Researcher: How does a binder cover exposed tryptophans while satisfying the polar and charged groups between them? That is the problem at this site on a DUF1905 domain-containing protein from Bacteroidota.

The target sequence is: MYEFSAKVWQHTTPGGWYFVTLPQDMSKEIKLYFGKQEEGWGRMKVTALIDNYKWSSAIWFDSKSETYVLPVKAEVRKKFNIDANSEINIKLWV

The starting nanobody, numbered sequentially along its chain, is: QVQLQESGGGLVQAGGSLRLSCTYSGQTSRNFFVGWFRQAPGKERETVATIILFDDEKQYADAVKGRFTISRDNAKDTVYLEMNSLKPEDTAVYYCASFRISRGGLTDVNWGQGTQVTVSS

The predicted pose of the binder on its target:
């Protein structure tokens, strides 16, 4: 189980998707420990939790920054009034 | 490798409707997004609509909200763009692409060849 706080960012191209970036040290650890699981598929399945709300999602690795990104889907954003620059605390299971 | 092929383009009068299809082959499950983009002569390519493959969440450019619908057919490995209430300013070459998103932009992008949509007044 991993826990972190992150600022939500919105990618304006394409389509304005919302993400958080996992901390770099945490990302490197996840890559090292679970990285073989993603090489065949290009993604890693996760369970995410904010407060009392769990949802299934995925993360993918950006090799340039050596970090994982997690999409923050619309139902989660509506439930917690999340927008760009919101800081959220997330628990994550790989 | 991922290969994408667009179809369904053509000439249509303003106010009309058109449906574009994007059939893809290869390992598209490794990319998390498929999207429609368009480029008019002398303009930059712009995003029209995107869909995330593992939970079907969709995003639209403001200029097409309420008029265009992105959808997919799991059985046919096909993504559609239904375009309604078409305007002359929708005239462009429409491209399908599969991709991932990182902080620095789109990664692992695979583009189709494009299909022309022309909307006459």
């Amino acid at each position: 189980m991993y826990e972190f706080s992150a600022k939500v960012w919105q990618h304006t191209t394409p389509g304005g998707w919302y993400f958080v970036t996992l901390p770099q040290d945490m990302s490197k650890e996840i890559k090292l420990y679970f990285g073989k699981q993603e090489e065949g598929w290009g993604r890693m399945k996760v369970t995410a939790l904010i407060d009392n709300y769990k949802w299934s999602s995925a993360i993918w690795f950006d090799s340039k920054s050596e970090t994982y990104v997690l999409p923050v889907k619309a139902e989660v954003r509506k439930k917690f009034n999340i927008d760009a620059n919101s800081e959220i605390n997330i628990k994550l299971w790989v | 490798q991922v290969q994408l092929q667009e179809s369904g383009g053509g000439l249509v009068q303003a106010g009309g409707s058109l449906r574009l299809s994007c059939t893809y082959s290869g390992q598209t499950s490794r990319n998390f997004f498929v999207g429609w983009f368009r480029q008019a002569p002398g303009k930059e390519r712009e995003t029209v609509a995107t869909i995330i493959l593992f939970d079907d969440e969709k995003q639209y450019a403001d200029a097409v909200k309420g008029r265009f619908t992105i959808s997919r057919d799991n059985a046919k490995d096909t993504v559609y763009l239904e375009m309604n209430s078409l305007k002359p300013e929708d005239t462009a070459v429409y491209y399908c692409a599969s991709f991932r998103i990182s902080r620095g932009g789109l990664t692992d992008v695979n583009w189709g060849q494009g299909t022309q949509v022309t909307v006459s007044s």

Modeller: Every structure and effect here is computed, not measured, with outcomes reflecting how a structure predictor rates the interface.

Researcher: Binder Ile52, in CDR2, rests against target Trp17. What does isoleucine 52 to valine do?

Modeller: It is predicted to weaken binding, and no reliable pose emerges. Valine may be too short to cover the indole ring.

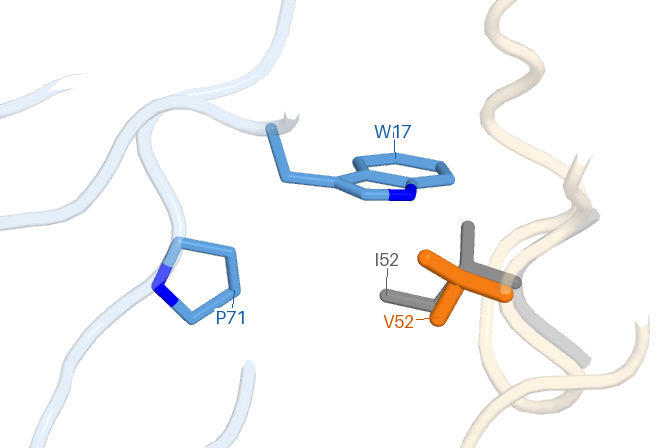
Isoleucine 52 to valine, with the old side chain gray, the new one orange, and target Trp17 and Pro71 blue. The close-ups each come from a single predicted structure, whose polar contacts are dashed; the text goes by what most predictions agree on, which may be fewer bonds.

Researcher: And arginine 103 to glutamate, in CDR3, where arginine lies against target Trp9?

Modeller: Predicted binding hardly changes, so arginine stays. Glutamate keeps that contact and hydrogen-bonds to target Thr21, while binder Phe54 trades target Ser57 for Arg43.

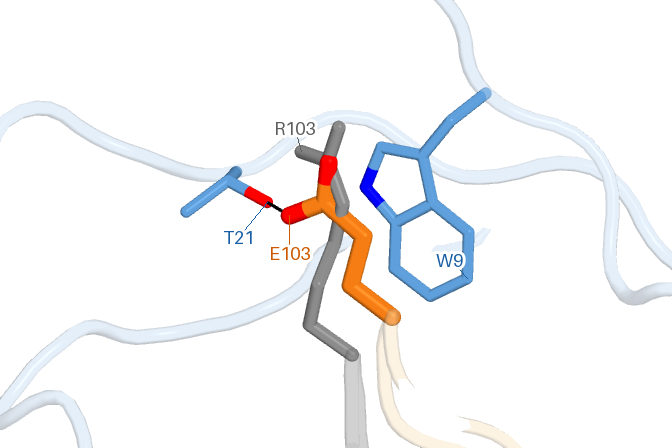
Arginine 103 to glutamate, beside target Trp9 and Thr21.

Researcher: What about isoleucine 52 to alanine with arginine 103 to leucine, at those contacts with target Trp17 and Trp9?

Modeller: The pair is expected to reduce affinity. Its placement is uncertain; shortening residue 52 may again be responsible, but neither substitution is isolated.

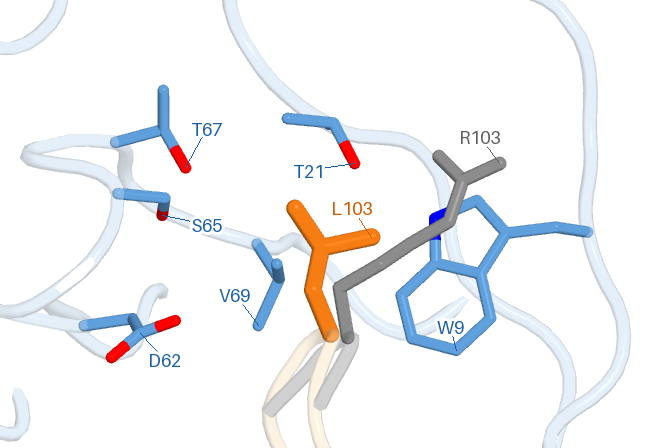
Arginine 103 to leucine, near target Trp9, Thr21 and Val69.

Researcher: Binder Leu106, in CDR3, grazes target Thr13. How does leucine 106 to aspartate fare?

Modeller: It scores below the starting design, without a dependable pose. So faint an original contact does not explain the loss.

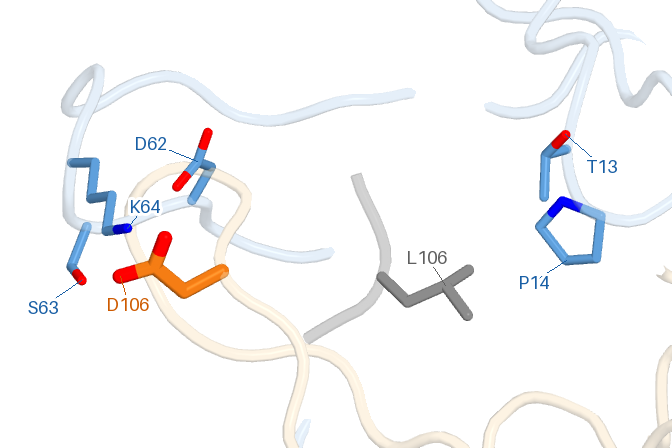
Leucine 106 to aspartate, overlaid on the earlier pose near target Thr13, Pro14 and Asp62.

Researcher: In CDR2, Ile51 brushes target Trp17, and Phe54 covers target Ser57 and Ala58. What of isoleucine 51 to phenylalanine with phenylalanine 54 to tyrosine?

Modeller: The predicted effect is negative, and the binder cannot be placed reliably. Added bulk at either position could spoil the fit.

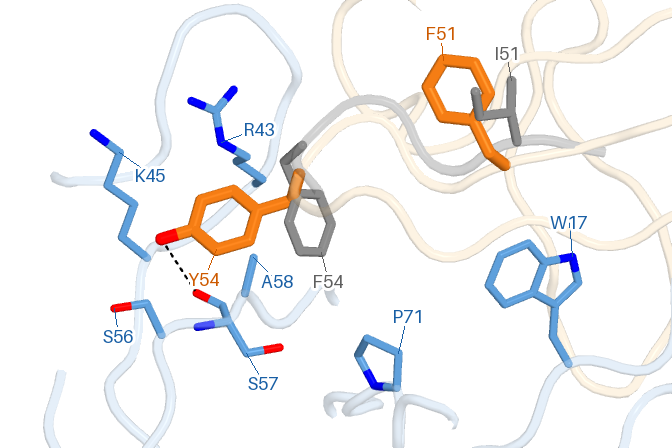
Isoleucine 51 to phenylalanine and phenylalanine 54 to tyrosine, near target Trp17, Ser57 and Ala58.

Researcher: And glycine 104 to serine, at a CDR3 position without a lasting target contact?

Modeller: The modelled interaction is about as strong, so glycine remains. Serine merely skims target Lys64.

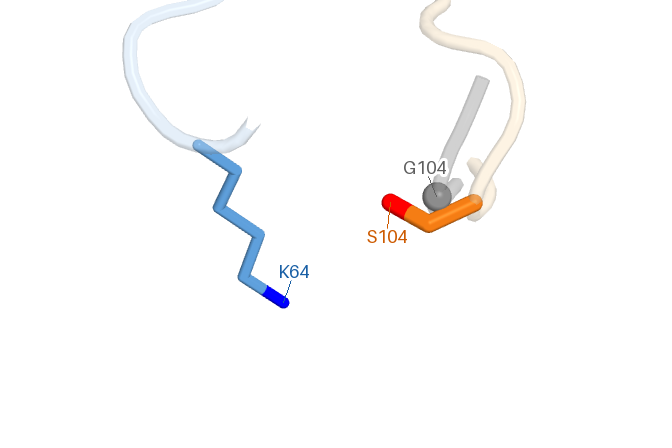
Glycine 104 to serine, beside target Lys64.

Researcher: Binder Phe32, in CDR1, just reaches target Arg43. What follows from phenylalanine 32 to serine?

Modeller: It is predicted to strengthen binding, giving the best design so far. Serine settles against target Trp60, perhaps because a smaller residue lets the loop approach.

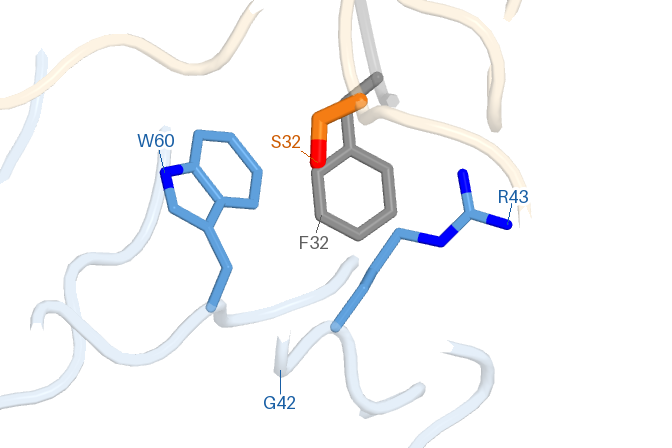
Phenylalanine 32 to serine, near target Arg43 and Trp60.

Researcher: Binder Phe54 now touches target Ser57, Ala58, Trp60 and Pro71, and binder Arg103 still meets target Trp9. What about phenylalanine 54 to alanine with arginine 103 to lysine?

Modeller: That scores far below the best design so far, with no trustworthy pose. Losing the broadly contacting ring is the likelier cause, though lysine may contribute.

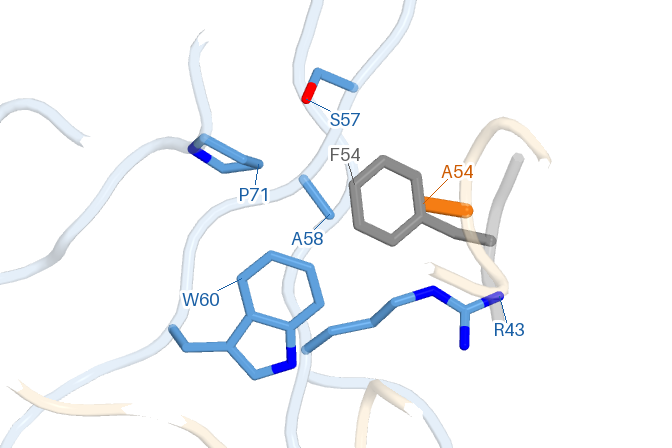
Phenylalanine 54 to alanine, near target Ser57, Ala58, Trp60 and Pro71.

Researcher: In CDR3, Arg100 leans on target Trp60 and hydrogen-bonds to the target backbone at Trp41 and Phe61. What does arginine 100 to glutamate do?

Modeller: Expected affinity stays level, and arginine is retained. Glutamate only grazes target Trp60, and binder Ile101 loses its backbone hydrogen bond to that residue. Binder Ile52 gains contact there, possibly compensating.

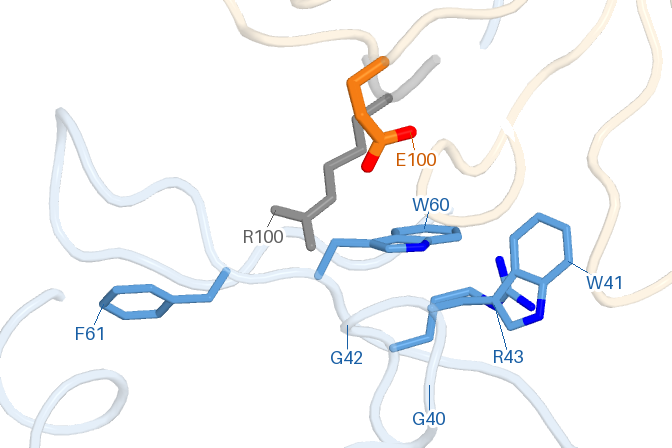
Arginine 100 to glutamate, near target Trp41, Trp60 and Phe61.

Researcher: In CDR2, Glu57 contacts target Trp17 and Lys73 and hydrogen-bonds to the target's Ala74 backbone. And glutamate 57 to glutamine?

Modeller: The modelled interaction gets weaker. The packing survives but the hydrogen bond goes, suggesting that a charged carboxylate is the better acceptor here.

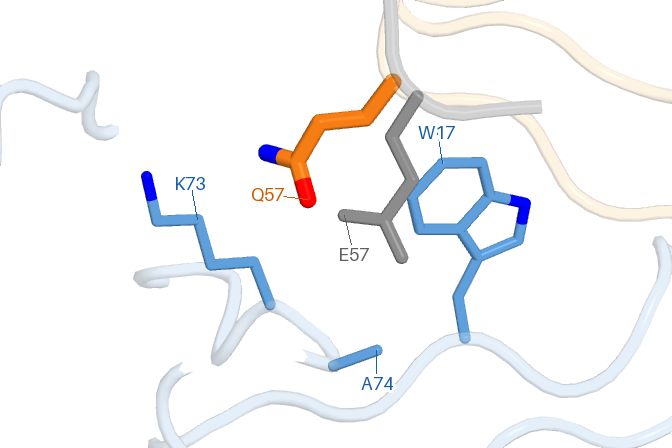
Glutamate 57 to glutamine, beside target Trp17, Lys73 and Ala74.

Researcher: What about phenylalanine 54 to threonine, replacing the ring over target Ser57, Ala58, Trp60 and Pro71?

Modeller: It is expected to reduce affinity. Threonine only brushes target Arg43, Ala58 and Trp60, probably leaving this patch underfilled even though binder Ile52 also reaches that tryptophan.

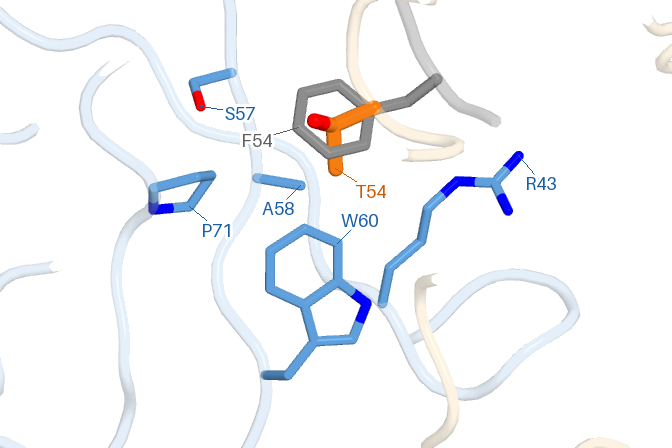
Phenylalanine 54 to threonine, near target Arg43, Ala58 and Trp60.

Researcher: With binder Ser32 present, how does arginine 103 to glutamate fare at the contact with target Trp9?

Modeller: The predicted effect is positive, and it is carried forward. Glutamate again touches target Trp9 and hydrogen-bonds to target Thr21. That bond may help, but it also forms in the earlier, neutral variant, so it cannot alone explain the difference.

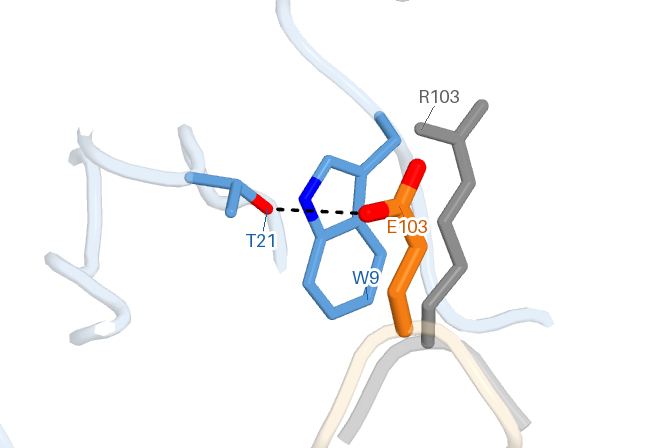
Arginine 103 to glutamate, with target Trp9 and Thr21.

Researcher: In CDR3, Thr107 has no consistent target partner. What of threonine 107 to isoleucine?

Modeller: It is expected to enhance affinity and is kept. Isoleucine meets target Asp62, which gains a hydrogen bond with binder Ser102. Binder Asp55 forms a salt bridge with target Lys73, and binder Val2 replaces Arg30 against target Trp41. The benefit may be spread across the interface.

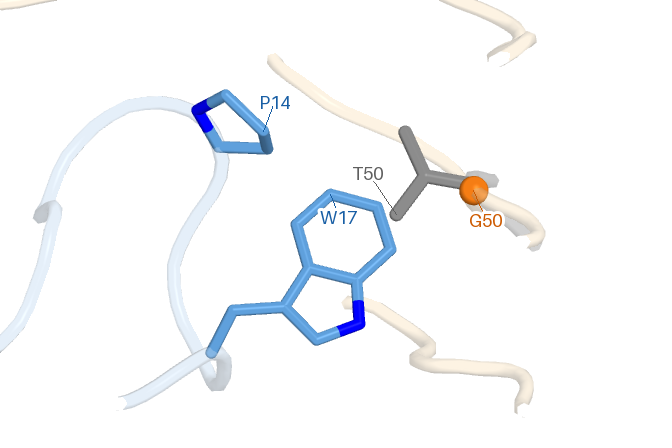
Threonine 107 to isoleucine, beside target Phe61 and Asp62.

Researcher: And threonine 50 to glycine?

Modeller: That variant belongs one step earlier, before Ile107 is introduced, with the CDR2 threonine touching target Pro14 and Trp17 and hydrogen-bonding to the latter. Against that design it is predicted to weaken binding greatly, and its pose is unresolved. Glycine probably forfeits both the packing and the bond.

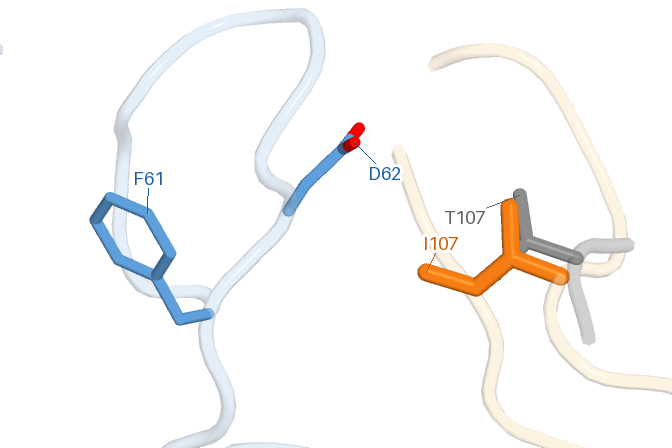
Threonine 107 to isoleucine, beside target Phe61 and Asp62.

Researcher: In the Ile107 design, Asn31 of CDR1 lies against target Trp41, and its backbone hydrogen-bonds to target Arg43. What does asparagine 31 to valine do?

Modeller: The modelled interaction gets much weaker. Valine holds no stable contact, binder Phe54 leaves target Trp60 and Pro71, and binder Asp55 loses its salt bridge. The loops seem to shift, and new contacts from binder Ser32 and Ile52 to target Trp60 apparently cannot compensate.

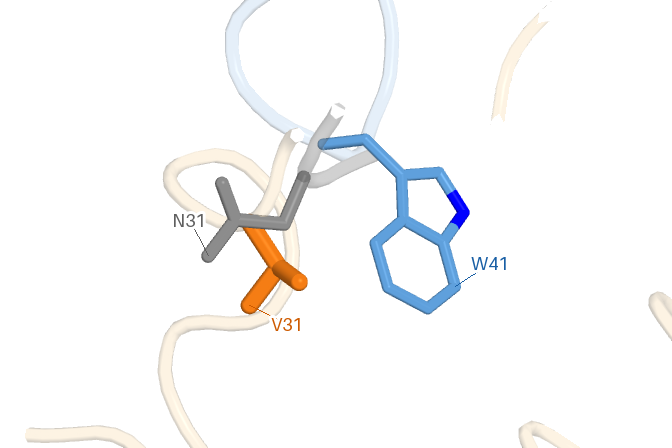
Asparagine 31 to valine, beside target Trp41.

Researcher: And threonine 28 to serine, at a CDR1 position lacking a regular target contact?

Modeller: The predicted effect is neutral, so threonine stays. Serine grazes target Trp41, which binder Gln27 also now contacts.

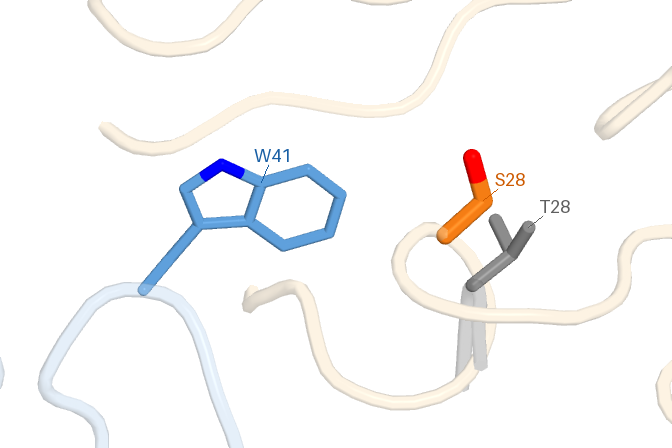
Threonine 28 to serine, beside target Trp41.

Researcher: Binder Gly104 still has no settled partner. What does glycine 104 to serine do in this design?

Modeller: It scores level with the best design so far and is not kept. Serine hydrogen-bonds to target Asp62, perhaps only replacing bonds to water.

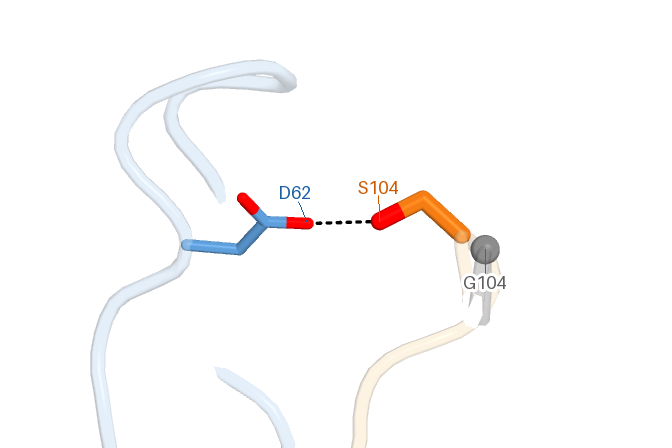
Glycine 104 to serine, beside target Asp62.

Researcher: Binder Ser32 touches target Trp60, and binder Asp55 pairs with target Lys73. What about serine 32 to proline with aspartate 55 to tyrosine?

Modeller: Together they are predicted to strengthen binding, and both are kept. Proline stays against target Trp60. Tyrosine gives up the salt bridge but covers target Trp55, Ser57, Pro71 and Lys73, hydrogen-bonding to the first two. Binder Gln59 gains a hydrogen bond to the target's Gly15 backbone, while binder Thr47 and Asp108 leave target Pro14 and Trp41, respectively. Tyrosine's reach plausibly helps, but the credit cannot be divided.

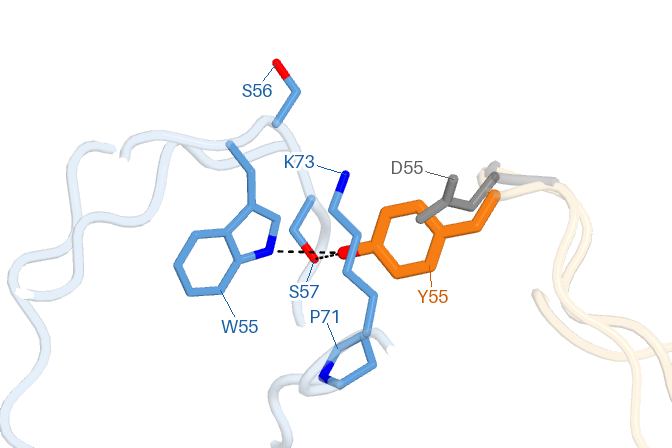
Aspartate 55 to tyrosine, near target Trp55, Ser57, Pro71 and Lys73.

Researcher: And phenylalanine 54 to methionine, where the ring still spans target Ser57, Ala58, Trp60 and Pro71?

Modeller: It is expected to reduce affinity. Methionine keeps only target Ser57 and Ala58, and binder Gln59 loses its new hydrogen bond. A flexible chain probably covers this patch less well than a flat ring.

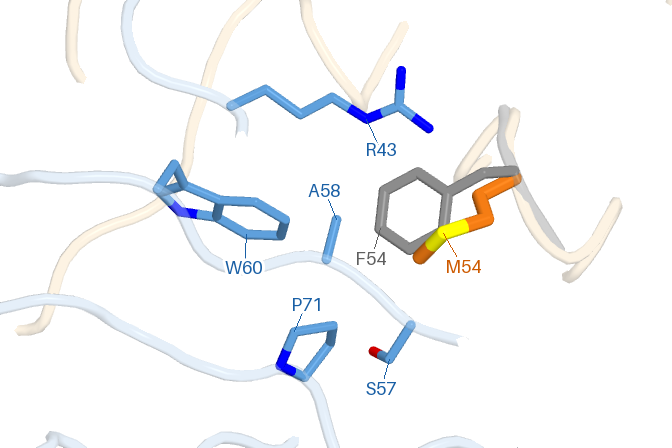
Phenylalanine 54 to methionine, near target Ser57, Ala58, Trp60 and Pro71.

Researcher: Which design is best overall?

Modeller: The one carrying Pro32, Tyr55, Glu103 and Ile107. It scores far above the start, with moderate confidence in its predicted interface.

Its sequence is: QVQLQESGGGLVQAGGSLRLSCTYSGQTSRNPFVGWFRQAPGKERETVATIILFYDEKQYADAVKGRFTISRDNAKDTVYLEMNSLKPEDTAVYYCASFRISEGGLIDVNWGQGTQVTVSS

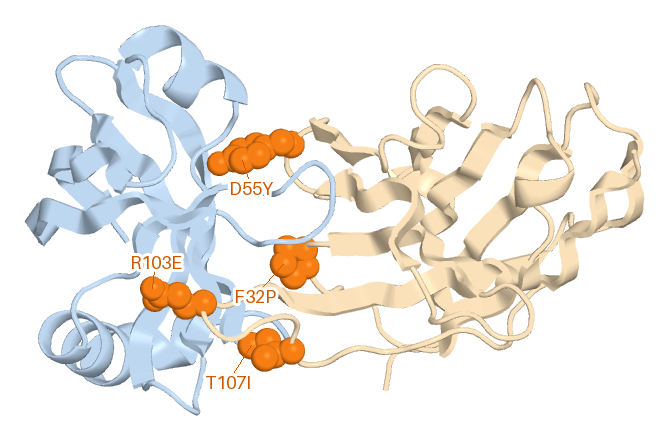
The final complex, with the target pale blue, the binder pale orange, and side chains differing from the start as orange spheres.

Researcher: What does this target want from a binder?

Modeller: The predictions favor covering target Trp17, Phe19 and Trp60 with the binder's hydrophobic Phe33, Ile52, Phe54 and Ile101. Around these, they favor hydrogen bonds from binder Thr50, Glu57 and Glu103 to target Trp17, the Ala74 backbone and Thr21, respectively, although the glutamate at 103 helps only in one of its two settings. They also favor a compact residue at binder position 32, isoleucine at 107, and Tyr55 together with Pro32.

They argue against shrinking binder residues 50, 52 or 54, neutralizing Glu57, or placing valine at 31 or aspartate at 106. An extra hydrogen bond alone does not guarantee a predicted gain.